Side-chain changes in a nanobody modelled against a PhnB-like protein

The target was a PhnB-like domain-containing protein from Gammaproteobacteria.

Target sequence: MRIIPYLTFNGNCKQAFALYKEVLGGDLFSMSFAEAPEETGMPKDPNLIMHTCLTVGAFSLMASDCPPGQPFRKPQGVSVSLNVDSVEEAERLFNGLSAGGSVYMPLEKTFWAERFAMFEDRFGIAWMVNCEGEK

Starting nanobody sequence: QVQLQESGGGLVQAGGSLRLSCAASGFISPTYDNGWYRQAPGKEREFVAWILPGGYRFYADSVKGRFTISRDNAKNTVYLQMNSLKPEDTAVYYCARIDFTDTRAFEYWGQGTQVTVSS

All structures here were computed rather than measured, so read every effect on binding as a prediction.

On a quick pass, L52I seemed to hurt predicted binding. In the binder's CDR2, Leu52 had rested against target Pro67, whereas the isoleucine candidate could not be placed reliably. Branching nearer the backbone may have suited this spot poorly. The starting design remained the parent sequence, the one on which the next mutation was made.

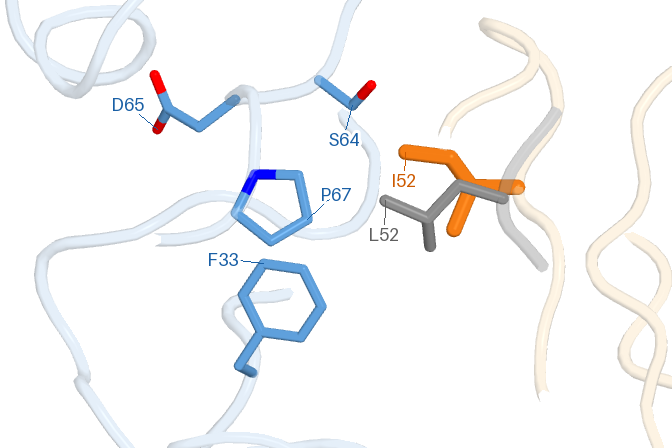
L52I near target Phe33 and Pro67, with the old side chain in gray, the new one in orange and target residues in blue. Each close-up shows one of several predicted models, with close polar atoms joined by dashes; a bond that most other predictions lack is treated as absent in the text.

F100Q was flagged as a possible loss of predicted affinity. Phe100, in the binder's CDR3, had lain against Met50 and His51 on a target strand. Glutamine gave no dependable model of the complex, suggesting that a flexible polar amide could not replace the broad aromatic face. The mutation was dropped.

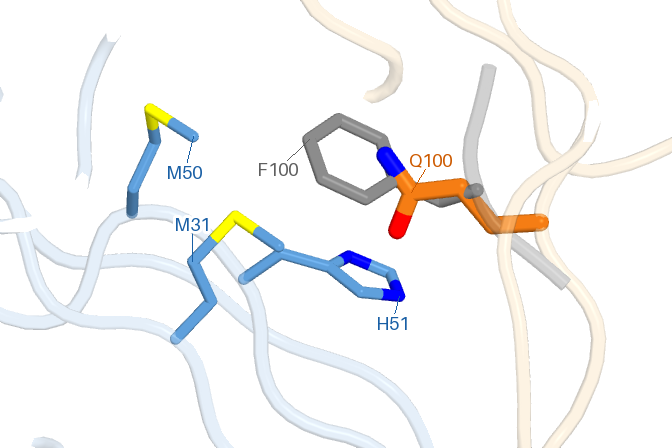
F100Q beside target Met31, Met50 and His51.

I98L was noted as improving computed affinity for the target. Both side chains at this CDR3 position touched target Pro37. The new contacts arose elsewhere, with binder Tyr37 meeting target Glu38 and binder Leu52 meeting target Phe33. Changing the shape of one hydrophobic side chain may therefore have let the whole binder settle differently. This candidate became the parent sequence.

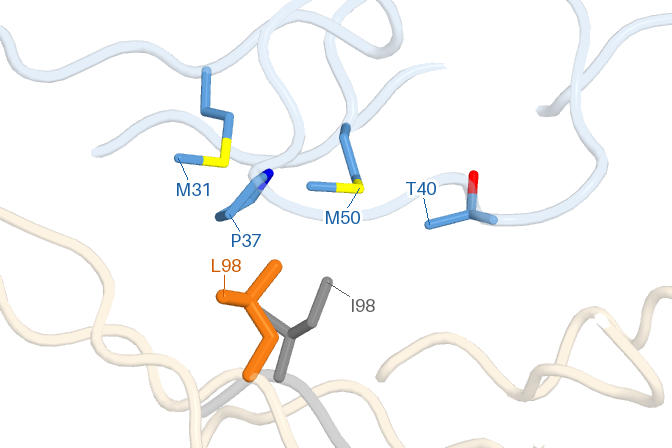
I98L among target Met31, Pro37, Thr40 and Met50.

F100E was evaluated for its effect on binding, and the prediction was strongly unfavorable. In the parent sequence, binder Phe100 leaned on target His51, but with glutamate no trustworthy arrangement emerged. Losing the ring and drawing a charge out of water were plausible costs. Phenylalanine stayed.

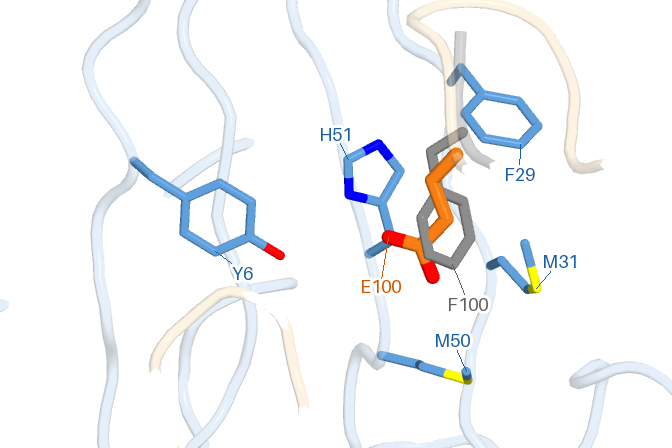
F100E with target Tyr6, Phe29, Met31, Met50 and His51.

The annotation for E107R was that the binder was expected to bind about as well as before. Glu107 in CDR3 had touched target Pro37. Arginine instead formed a salt bridge with target Glu38, while binder Thr31 gained contact with target Tyr6. A new charge pair can be offset by lost packing or by competition from water, as may have happened here. The mutation was not kept.

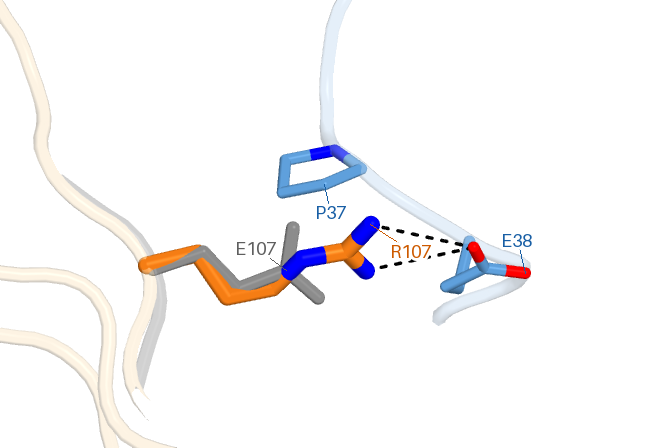
E107R next to target Pro37 and Glu38.

If the binder took on D102F, the models indicated, its engagement with the target would likely be impaired. Asp102 in CDR3 had made a salt bridge with target Arg2 and a hydrogen bond to target Ser60, while touching target Cys53. Phenylalanine spread over those residues and target Ile4 and Met62, and binder Leu52 reached target Met42. The wider packing apparently did not repay the lost polar bonds, and aspartate was retained.

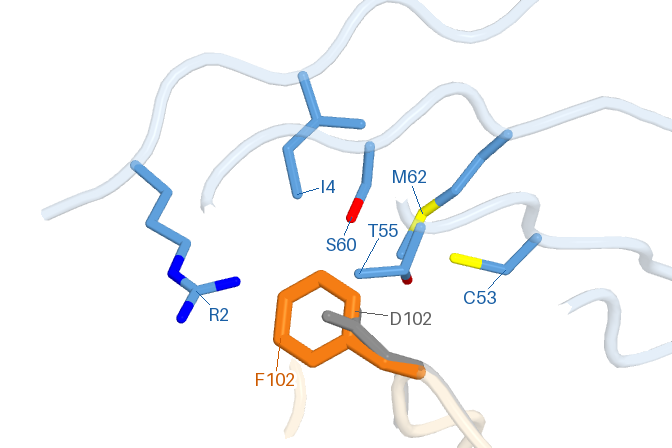
D102F among target Arg2, Ile4, Cys53, Ser60 and Met62.

At a quick look, R104P seemed to hurt predicted binding severely. Arg104 in the binder's CDR3 had only grazed target Phe29, yet the proline candidate had no reliable placement. So light a contact did not explain the loss. Proline restricts the backbone and removes its amide hydrogen, which may have distorted the loop. The parent sequence stood.

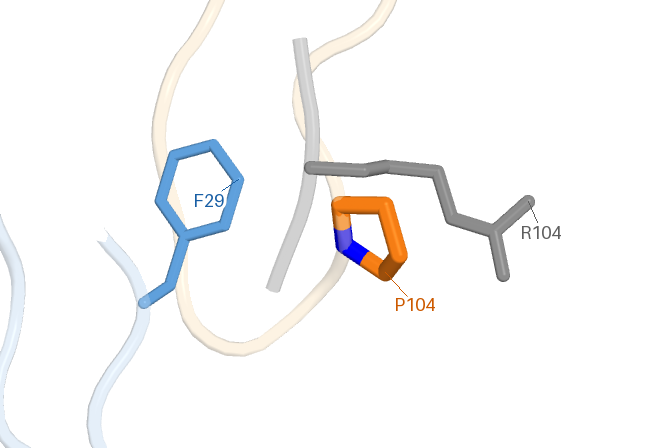
R104P near target Phe29.

T31N was flagged as possibly making no difference to predicted affinity. Threonine and asparagine at this CDR1 position both sat against target Met62, so one small polar residue appeared to serve as well as the other. Threonine was left in place.

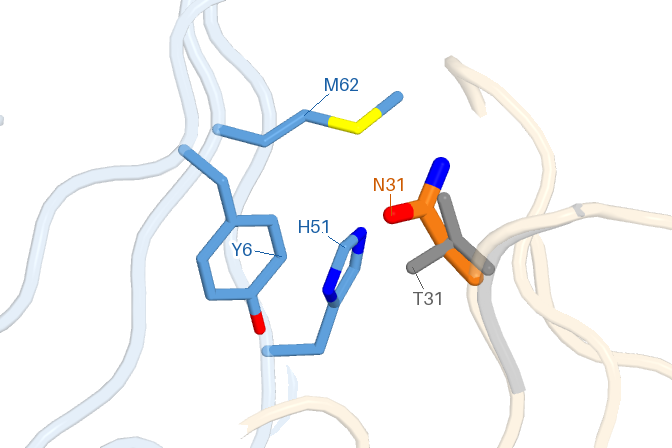
T31N with target Tyr6, His51 and Met62.

F58T was noted as raising modelled affinity for the target. Phe58 in the binder's CDR2 had covered target Met42 and Pro67. Threonine kept those contacts, added target Gly41 and formed a hydrogen bond to the backbone of target Thr40. Binder Thr31 also met target Tyr6. The likely advantage was a polar group that could engage the target loop's backbone, which the phenyl ring lacked. The parent sequence now carried I98L+F58T.

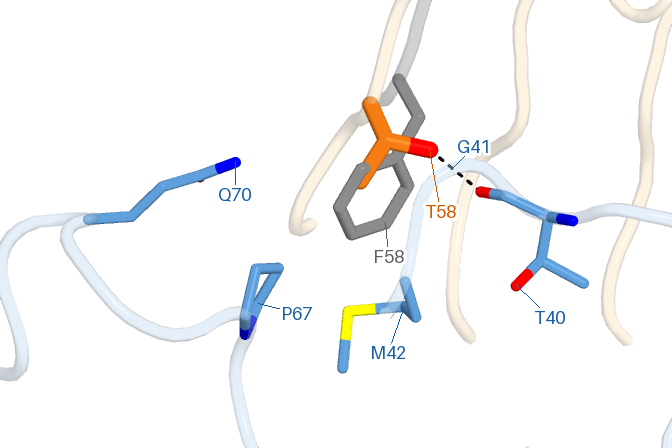
F58T beside target Thr40, Gly41, Met42 and Pro67.

D102E was assessed for its effect on binding, and the computed call was neutral. The longer CDR3 acid preserved the salt bridge with target Arg2 and the contact with target Cys53. It gave up the hydrogen bond to target Ser60 but reached target Met62, and binder Thr101 gained a backbone hydrogen bond to target His51. Read alongside D102F, this suggested that negative charge mattered more than exact length. The mutation was not carried forward.

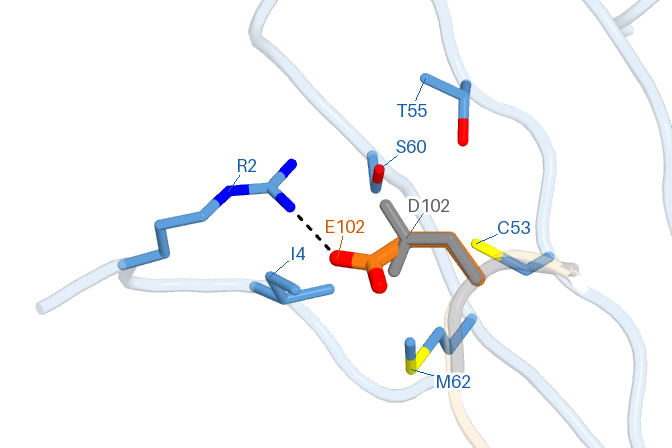
D102E among target Arg2, Cys53, Ser60 and Met62.

Y56F was annotated as leaving predicted binding about the same. Tyr56 in the binder's CDR2 had nestled against target Thr8, Cys66 and Pro67, and phenylalanine did likewise while also touching target Gln70. The ring seemed to do the work, with little help from the hydroxyl. The parent sequence kept tyrosine.

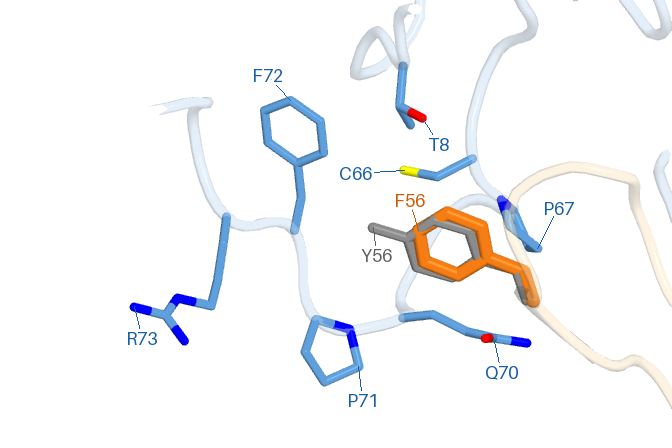
Y56F near target Thr8, Cys66, Pro67 and Gln70.

If the binder took on L98I, its modelled engagement with the target would likely be preserved. This restored the starting CDR3 residue, and both isomers contacted target Pro37 and Met50. Leucine's earlier advantage was no longer evident with F58T present, suggesting that a mutation's value depended on the surrounding sequence. Leucine stayed.

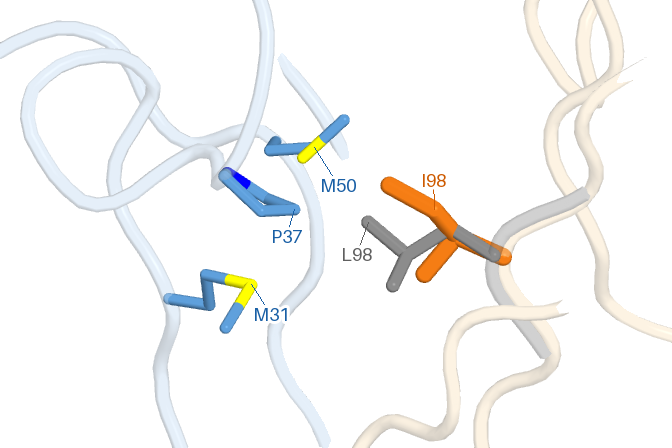
L98I with target Met31, Pro37 and Met50.

On a quick pass, T58W seemed neutral for predicted binding. Tryptophan at this CDR2 position kept the hydrogen bond to the backbone of target Thr40 and the contacts with target Met42 and Pro67, exchanging target Gly41 for Phe33. Elsewhere, binder Phe47 lost touch with target Glu39, and binder Leu52 with target Phe33. Because a large and a small hydrogen-bonding residue fared alike, phenylalanine's shortcoming was probably the missing bond rather than its bulk. Threonine was retained.

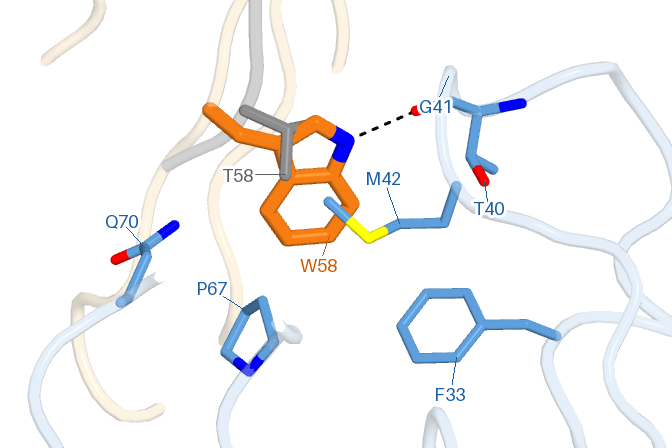
T58W beside target Phe33, Thr40, Met42 and Pro67.

P53D was flagged as a possible large loss of predicted affinity. Pro53 in the binder's CDR2 had pressed against Tyr6 on a target strand, and the aspartate candidate yielded no convincing complex. A carboxylate was presumably a poor substitute for nonpolar surface beside that ring, though a change in loop shape was also possible. The mutation was discarded.

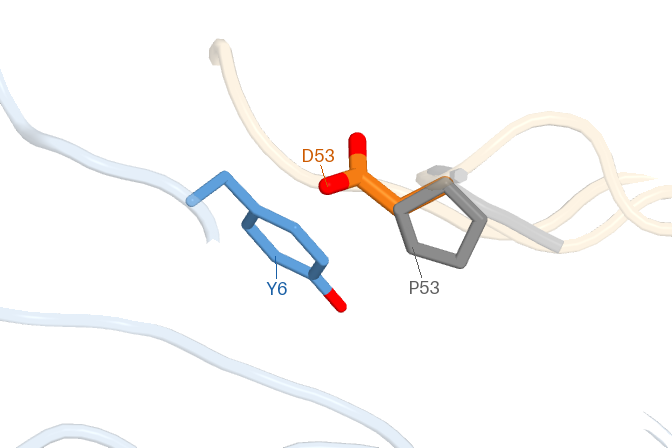
P53D near target Tyr6, with the candidate laid onto the pose of the parent sequence.

P53V was noted as improving expected affinity for the target. Valine maintained the contact with target Tyr6, and binder Thr101 gained a backbone hydrogen bond to target His51. That bond had also appeared with the neutral D102E, so it was unlikely to be the whole explanation. Together with P53D, the result suggested that the position needed nonpolar character more than proline's rigidity. The parent sequence became I98L+F58T+P53V.

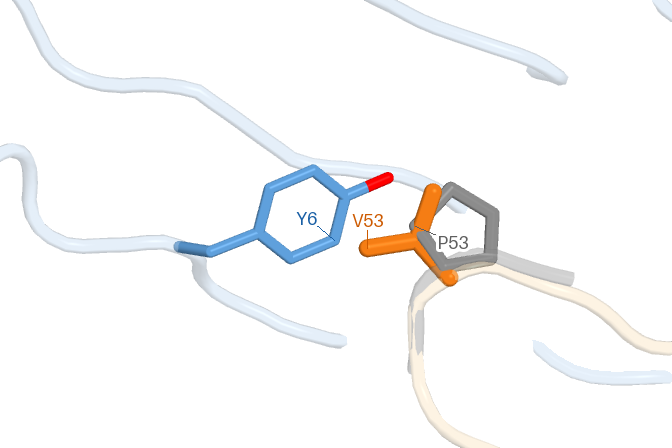
P53V near target Tyr6.

L98I was evaluated again in this new background, and the predicted effect on binding was neutral. Leucine in CDR3 touched target Pro37 and Met50, while isoleucine reached only Pro37. The methionine contact thus appeared dispensable at this position. The parent sequence was unchanged.

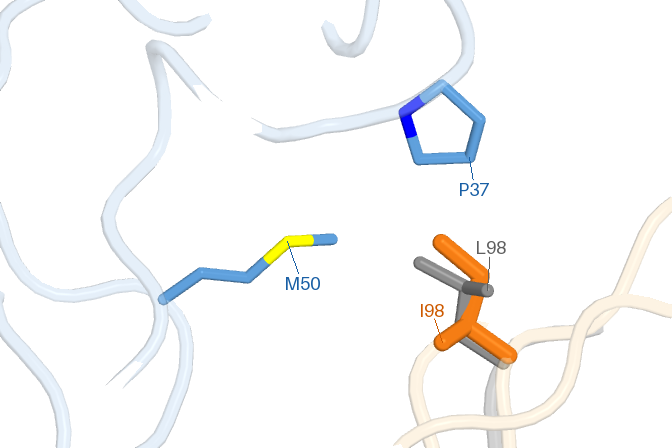
L98I beside target Pro37 and Met50.

The annotation for F100T was that the binder was predicted to bind far worse. Phe100 in CDR3 had spanned target Met50 and His51. Threonine touched His51 and formed a hydrogen bond to it, but no longer reached Met50. Binder Trp50 picked up contact with that methionine, while binder Asp102 lost its hydrogen bond to target Ser60. As with glutamine and glutamate, a polar side chain apparently could not make up for the ring. The mutation was not adopted.

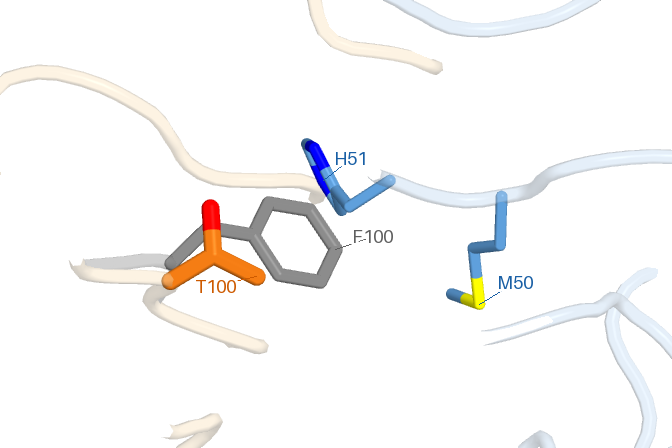
F100T next to target Met50 and His51.

The best design overall carried I98L+F58T+P53V. It was predicted to bind far better than the starting nanobody, and its interface was modelled with confidence.

Final sequence: QVQLQESGGGLVQAGGSLRLSCAASGFISPTYDNGWYRQAPGKEREFVAWILVGGYRTYADSVKGRFTISRDNAKNTVYLQMNSLKPEDTAVYYCARLDFTDTRAFEYWGQGTQVTVSS

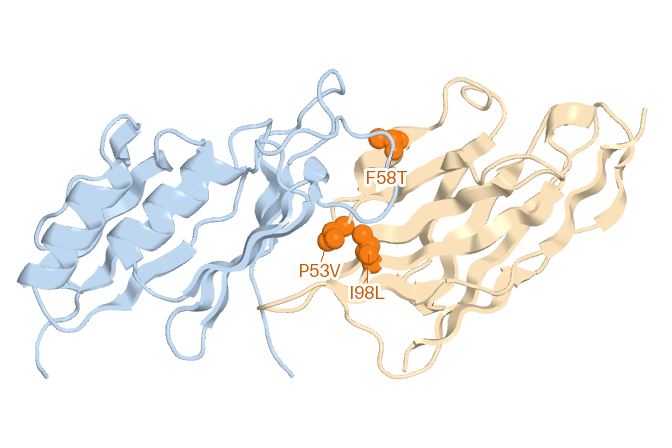
The whole final complex, with the target in pale blue, the binder in pale orange and the side chains of I98L+F58T+P53V as orange spheres.

For this target, the predictions favored a CDR3 with an aromatic ring at position 100 against target Met50 and His51, an acid at 102 paired with target Arg2, and an aliphatic residue at 98 against target Pro37, where leucine matched or beat isoleucine. In CDR2, they favored leucine at 52 against target Phe33 and Pro67, valine at 53 on target Tyr6, and either tyrosine or phenylalanine at 56 over target Cys66 and Pro67. Binder position 58 did best with a side chain able to form a hydrogen bond to the backbone of target Thr40. The binder's Tyr37, Arg45, Phe47, Trp50 and Trp109 lined the target loop from Glu38 to Gly41, although no candidate tested them.

The predictions argued against polar replacements for binder Phe100, phenylalanine in place of the acid at 102, aspartate at 53, isoleucine at 52 and proline at 104. They showed little preference between threonine and asparagine at 31, or between glutamate and arginine at 107. Across the series, they appeared to reward chemistry matched to each patch of the target more than added contact alone.